# Tuning a minibinder against a ParD antitoxin

Target, a type II toxin-antitoxin system ParD family antitoxin from Neorhizobium: MVSDVDLGKHLEDYVDELVNAGRYRSRDDVLREGLRLLEIKERRRAELEAALARGLADSEAGRGTPAEEVLADFEARYAAATKDRRA

Starting binder, a 91-residue helical miniprotein: MITLEEIVKILANAQPSWFNEQLKALAELIIFLAEEATDPEELDKVDQMAKKLRELIELAKEAEEKDPEAEAEYRKAMKELSKEILEMMRR

Here is the predicted structure of the unmutated complex.
Amino acid sequence: MVSDVDLGKHLEDYVDELVNAGRYRSRDDVLREGLRLLEIKERRRAELEAALARGLADSEAGRGTPAEEVLADFEARYAAATKDRRA
Amino acid sequence: MITLEEIVKILANAQPSWFNEQLKALAELIIFLAEEATDPEELDKVDQMAKKLRELIELAKEAEEKDPEAEAEYRKAMKELSKEILEMMRR
């Protein structure tokens, strides 16, 4: 099904690299895994949108978060989110 | 259903009583971008956004003291950061 798609030289070379290294059984398996990861990413984006919409409703109802609490929460979560990604 | 773009537009035009929720929403977006970053260049861009958020929080505190100049500066910086975040999320 996806085997008829032309990914361009760079991505085709990368797919070949992954298959030749034994990480995947075939080009189709690489592409299916890529689409699965994209699906997860899009679901996370939708969940984020829903969470922000609920936060907006909370603000309209007077249930907002103090600025110092926003900062403290952000610093802790941002440090955790970036801890293993700096190389 | 409300999209991220619509949420950001509503927040960018909000009243001073909403500044903390604006900041919370941008914080959530920046954390999301940090988790999605795939290389050091993307992470560096997210680090710059985080720095701008910290500056915005300080401006929000000054604006809450009813300083009109701080409020204007906050709104300008908020719109600029929101635009940067939305552009990165669309890539």

The site ran along two target helices, one carrying R44, L48, L52 and L56 and the other V70, F74, R77 and Y78, and included the loop between them and the tail around R85. The structures and binding effects here were computed rather than measured, so they could be mistaken.

Mutations always refer to the binder. Each variant was compared with the reference, the best design up to that point.

## P16→G + W18→D

This pair outperformed the starting design in silico and became the reference. Both sat in the loop after binder helix 1, with position 16 off the interface. W18 had lain against target L56 and E60, whereas D18 met target S59. Binder L4 also gained target R45 and L48, so a more flexible loop may have let helix 1 settle better.

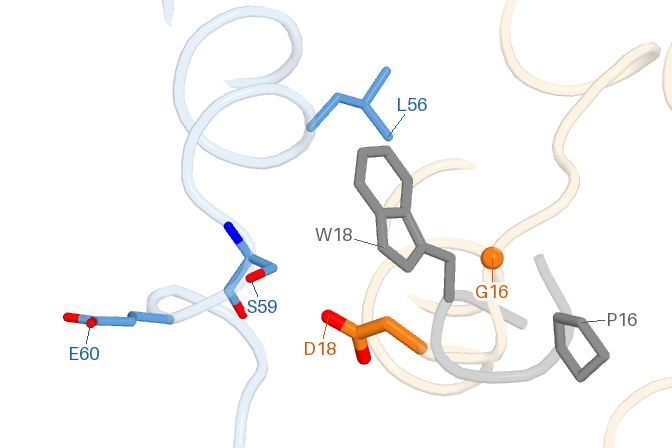
W18→D + P16→G near target L56, S59 and E60, with old side chains gray, new ones orange and target residues blue. In every panel, a dashed line is a polar contact in that particular model; the text goes by what most predictions agree on, which may be fewer bonds.

## L4→I + N20→G + E35→K + A37→M

The score was essentially unchanged. I4, in helix 1, kept leucine's contacts with target R45, L48 and E49. G20 and M37 gave up hydrogen bonds to target T65 and R85, while K35 reached target A81. Binder E21 picked up a bond to T65, perhaps compensating.

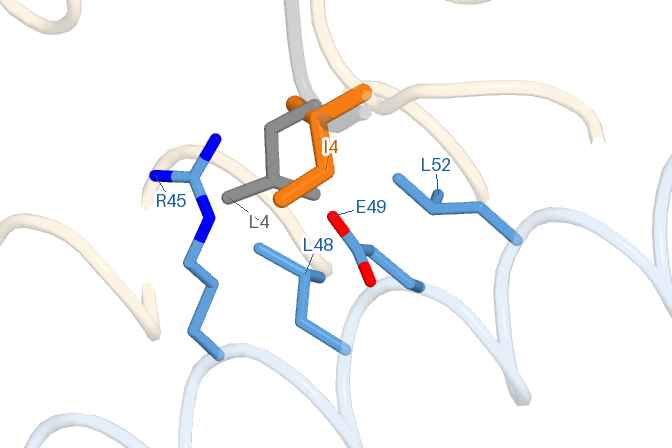
L4→I beside target R45, L48, E49 and L52.

## F32→Y + E35→M + E42→D

This variant tied with the reference in silico. In helix 2, Y32 held target L48 but lost R45, while M35 rested on target A81 and made a backbone hydrogen bond to R85. Position 42 stayed off the interface.

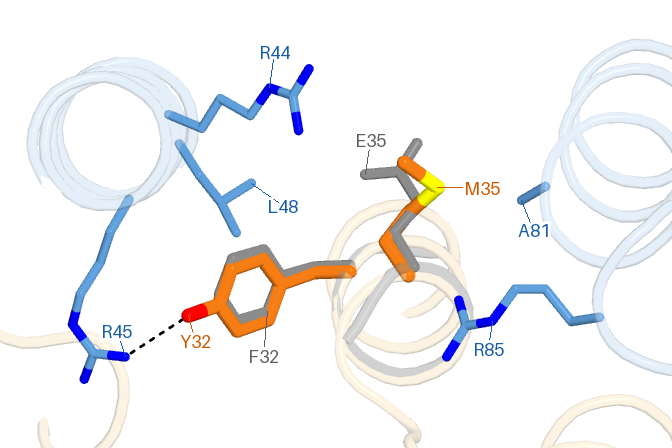
F32→Y + E35→M with target R44, R45, L48, A81 and R85.

## N20→Q + F32→I + A37→E + L53→V

Predicted binding was far weaker, and the complex could not be modelled reliably. Binder N20 and A37 had hydrogen-bonded to target T65 and R85, F32 had covered target R45 and L48, and L53 had met target F74. Shrinking two hydrophobic side chains was a plausible cause, though not an isolated one.

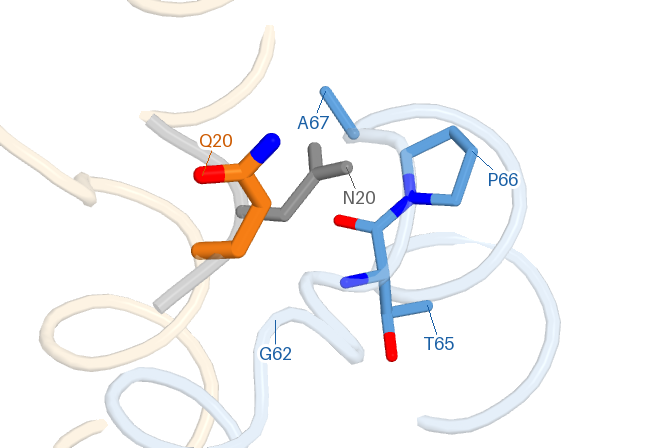
N20→Q near target G62, T65, P66 and A67.

## N20→L + E35→M

The pair was inferior by the score. At the start of helix 2, L20 traded the hydrogen bond to target T65 for contact with target G62 and V70, while M35 only grazed the target. Since an earlier variant had lost that bond at no net cost, leucine's shape may have mattered more.

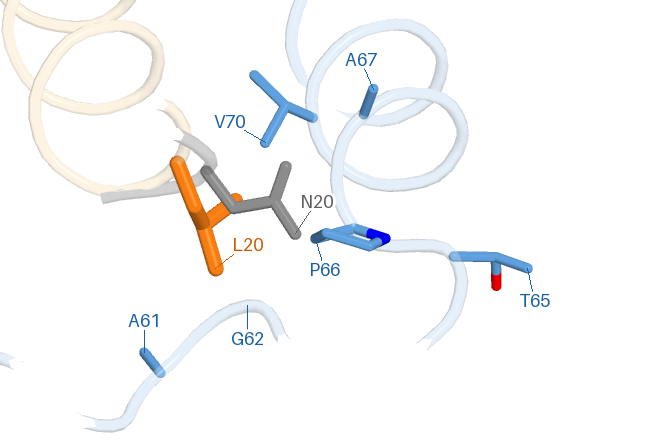
N20→L among target A61, G62, T65, P66, A67 and V70.

## L4→N + F32→V

This variant underperformed badly in silico, with no dependable binding mode. Binder L4 and F32 had both pressed against target L48 and R45. A polar asparagine and a small valine probably left that patch poorly covered.

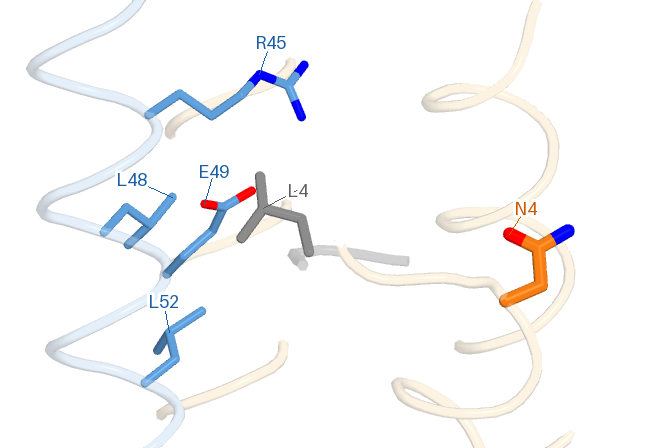
L4→N, laid onto the earlier design's pose, beside target R45, L48, E49 and L52.

## I7→V + E35→D + L53→V + R54→E

The combination was predicted to bind more weakly. In helix 3, R54 had formed a salt bridge with target E75, and E54 put a like charge there, probably a repulsive one. V7 lost target E49, V53 retained target F74, and D35 gained a salt bridge with target R44.

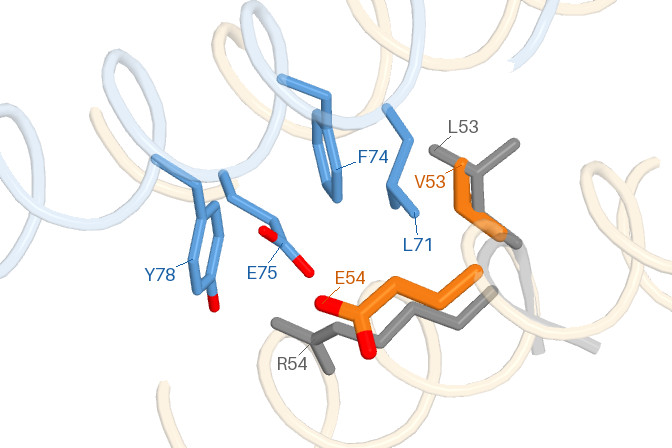
R54→E + L53→V facing target L71, F74, E75 and Y78.

## I2→R + L4→T + K24→S + I31→W

By the score, this was far inferior. T4 lost target R45, and W31 kept target R77 but lost F74, suggesting that the large ring fitted poorly where isoleucine had sat. R2 only brushed the target, and S24 still touched target V70.

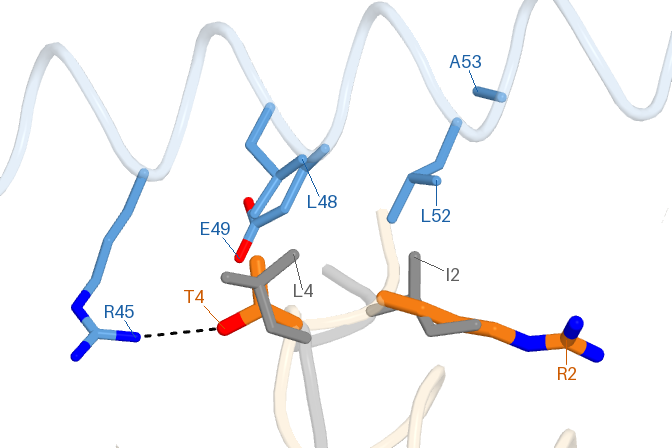
L4→T + I2→R near target R45, L48, E49, L52 and A53.

## I31→V + F32→Y + Q48→E

Predicted binding stayed about level. V31 preserved contact with target F74 and R77, so a smaller branched side chain apparently sufficed. Y32 again held target L48, and binder position 48 made no lasting contact.

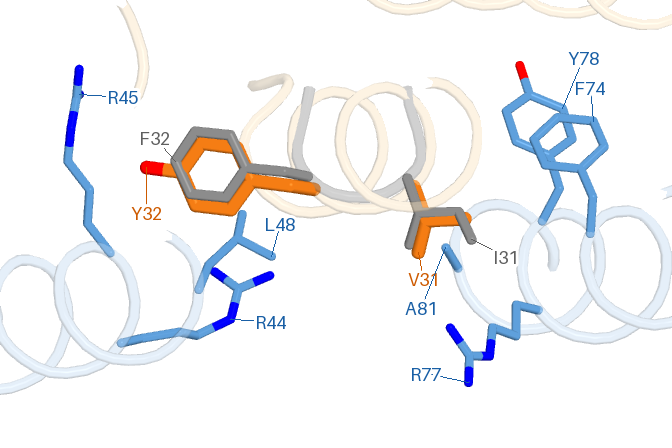
I31→V + F32→Y with target R44, R45, L48, F74, R77, Y78 and A81.

## L4→I + N20→V + R54→K + K61→Y

These mutations underperformed severely in silico, leaving the binder's placement uncertain. Tyrosine could not replace K61's salt bridge with target E68, nor valine N20's side-chain hydrogen bonding near target T65. I4 and K54 were more conservative, but the cause remained unresolved.

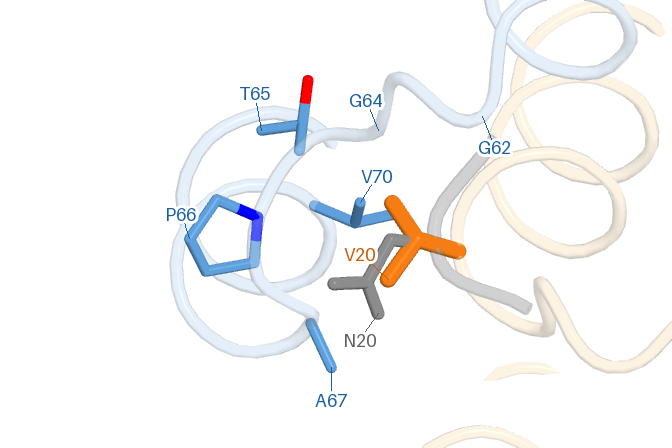
N20→V near target G62, G64, T65, P66, A67 and V70.

## I7→V + L11→K

The pair was predicted to bind far more weakly and gave no trustworthy complex. In helix 1, I7 had touched target E49 and L52, and L11 had touched target L56. A charged lysine likely suited that leucine-rich surface poorly.

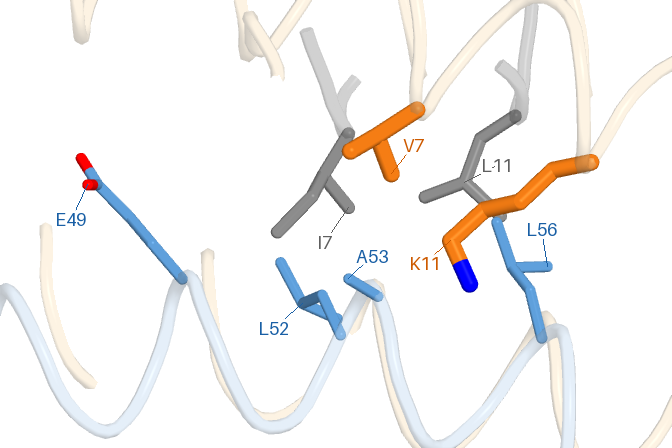
I7→V + L11→K opposite target E49, L52, A53 and L56.

## T3→N + E28→W + E35→L + A50→T

This set underperformed in silico. W28, in helix 2, added contact with target L48 but sacrificed the salt bridge to target R77, possibly a poor trade. T50 stayed on target F74 and Y78, although binder I30 lost Y78. L35 met target A81, and N3 remained peripheral.

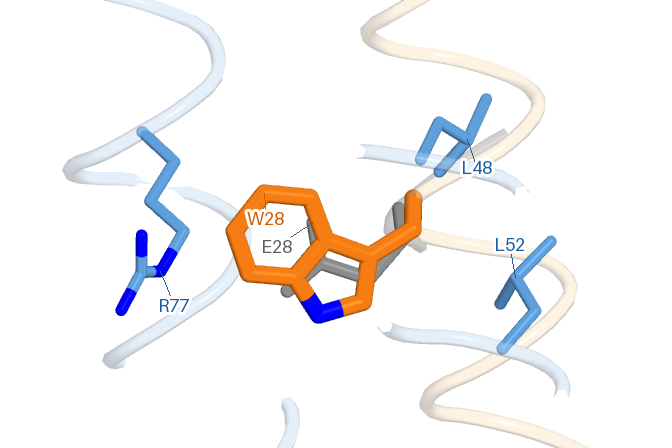
E28→W beside target L48, L52 and R77.

## L29→E + A37→R

The variant was far inferior by the score, and no convincing complex emerged. Binder L29 had rested on target L52, where burying a carboxylate would be costly. R37 may also have put positive charge near target R85, which had bonded to A37's backbone.

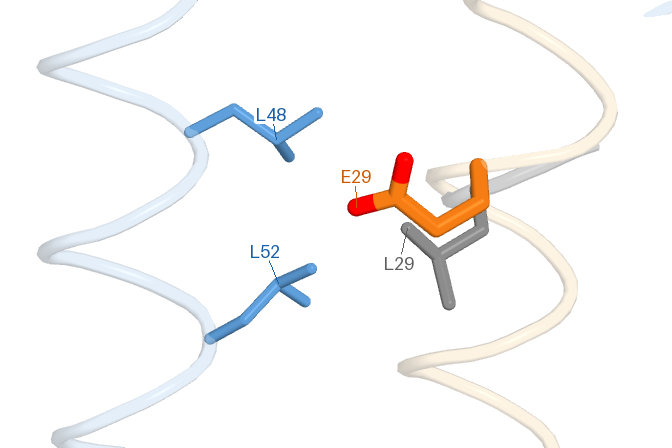
L29→E, laid onto the earlier design's pose, near target L48 and L52.

## L4→R + L53→V

Modelled binding was much weaker. R4 lost leucine's hold on target R45, L48 and E49, while V53 still met target F74. The contacts pointed toward position 4, although valine could have contributed, since every variant containing V53 fared worse.

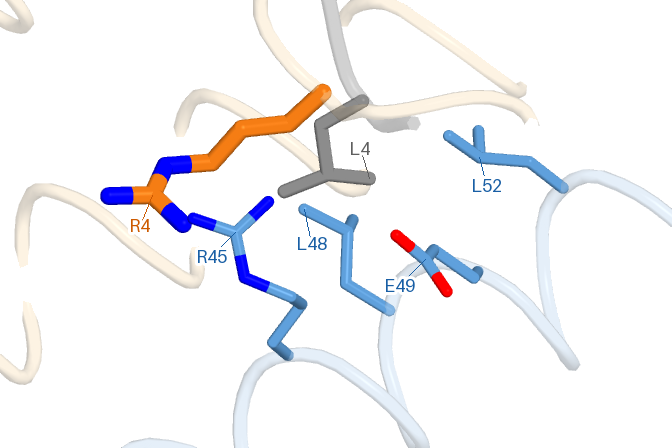
L4→R with target R45, L48, E49 and L52.

## T3→N + L11→V + I30→W + A37→W

This variant was far inferior in silico and could not be placed with confidence. Binder I30 had fitted against target F74 and Y78, where tryptophan may have been too large. V11 also shortened a side chain facing target L56, and W37 added bulk near target R85.

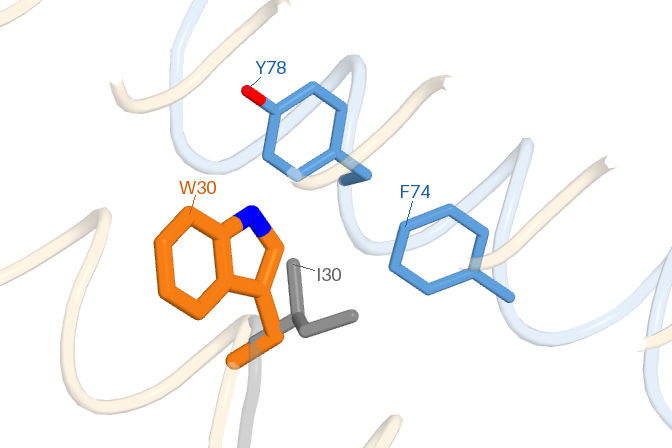
I30→W against target F74 and Y78.

## S17→I + A27→K + D44→K

The trio was predicted to bind more tightly and became the reference. In the loop, I17 reached target L56, where serine had made no steady contact. A27, in helix 2, had touched only target F74; K27 also lay along target V70 and formed a salt bridge with D73, despite nearby R77. Either gain could have helped, while K44 stayed off the interface.

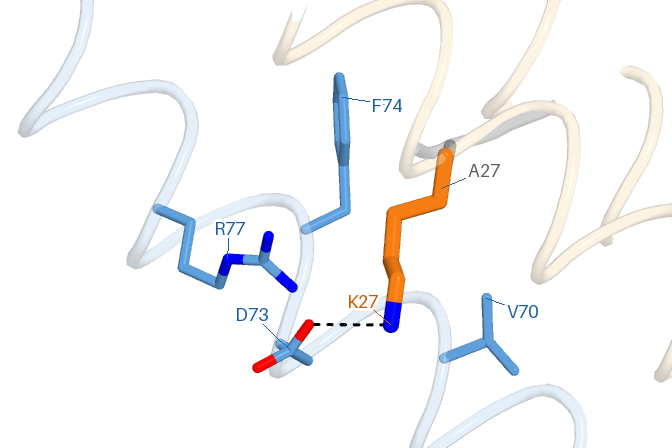
A27→K with target V70, D73, F74 and R77.

## L4→I + E21→N + A25→M + E35→M

This combination was superior by the score and was carried forward as the reference. Alanine 25 had scarcely reached the target, but M25 spread over target L52, G55 and L56, plausibly filling a gap. I4 added target L52, and M35 engaged target R44. N21 shifted the hydrogen bond from target G62's backbone to R63's. The credit could not be divided among them.

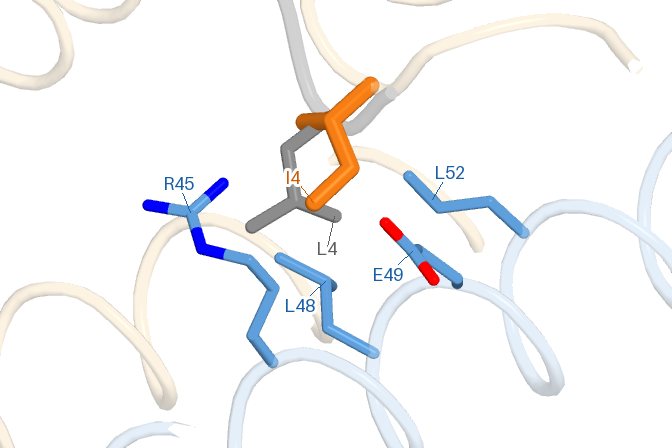
L4→I against target R45, L48, E49 and L52.

## I7→A + I17→V + E28→H + A37→L

The variant was predicted to bind more weakly. The shorter A7 and V17 both lost target L56, and H28 lost the salt bridge to target R77, any of which could explain the decline. L37 kept the backbone bond to target R85.

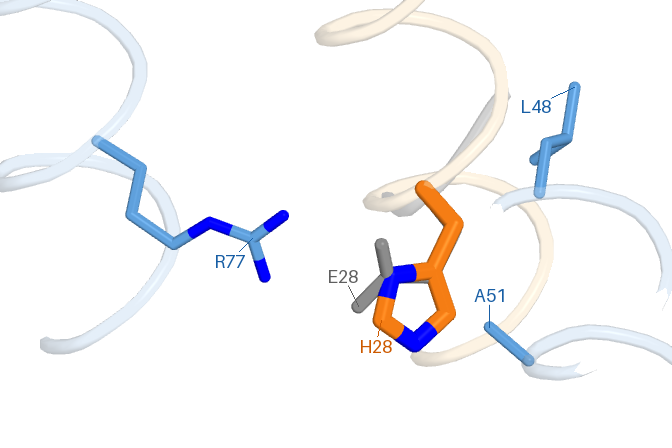
E28→H near target L48, A51 and R77.

## N20→K + M35→E + L53→F + K61→I

The result was on a par with the reference in silico. K20 lost the hydrogen bond to target T65, E35 loosened from target R44, and I61 lost the salt bridge to target E68. F53 stayed on target F74. New packing, including I61 on target A67, may have offset the losses.

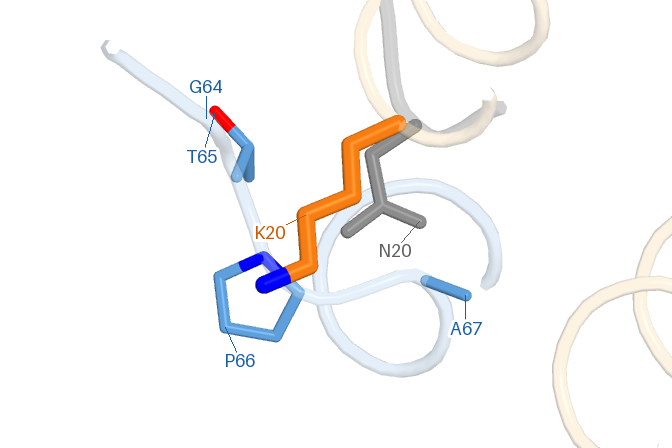
N20→K beside target G64, T65, P66 and A67.

## What the predictions favor

The best design carried L4→I + P16→G + S17→I + W18→D + E21→N + A25→M + A27→K + E35→M + D44→K. It was far superior to the start by the score, with a confidently modelled interface.

Final binder: MITIEEIVKILANAQGIDFNNQLKMLKELIIFLAMEATDPEELKKVDQMAKKLRELIELAKEAEEKDPEAEAEYRKAMKELSKEILEMMRR

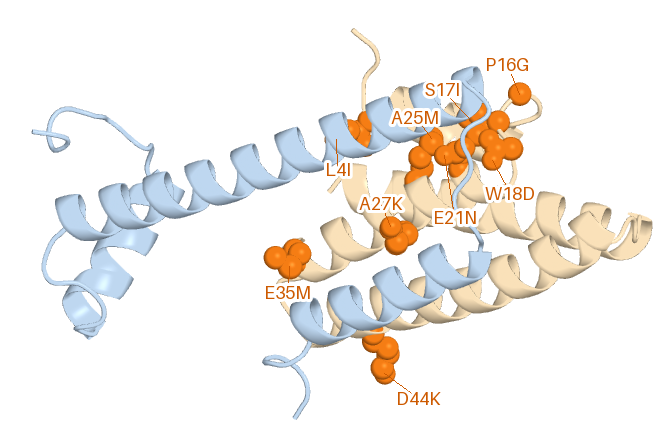
The final complex, with the target pale blue, the binder pale orange and side chains that differ from the start as orange spheres.

Every variant combined mutations, so preferences at single positions are inferences. The predictions favor hydrophobic cover over target L48, L52 and L56: leucine or isoleucine at binder position 4, isoleucine at 7 and 17, methionine at 25, leucine at 11 and 29, and phenylalanine or tyrosine at 32. Against target F74 and Y78, they favor I30, isoleucine or valine at 31, alanine at 50, and leucine or phenylalanine at 53.

Around those patches, they favor complementary charges, with binder K27 facing target D73, E28 facing R77, and R54 facing E75. Binder position 35 appeared comparatively forgiving. The changes to avoid, by these predictions, are polar or charged side chains at 4, 11 and 29, smaller ones at 7, 32 and 53, tryptophan at 28, 30 and 31, and an acid opposite target E75.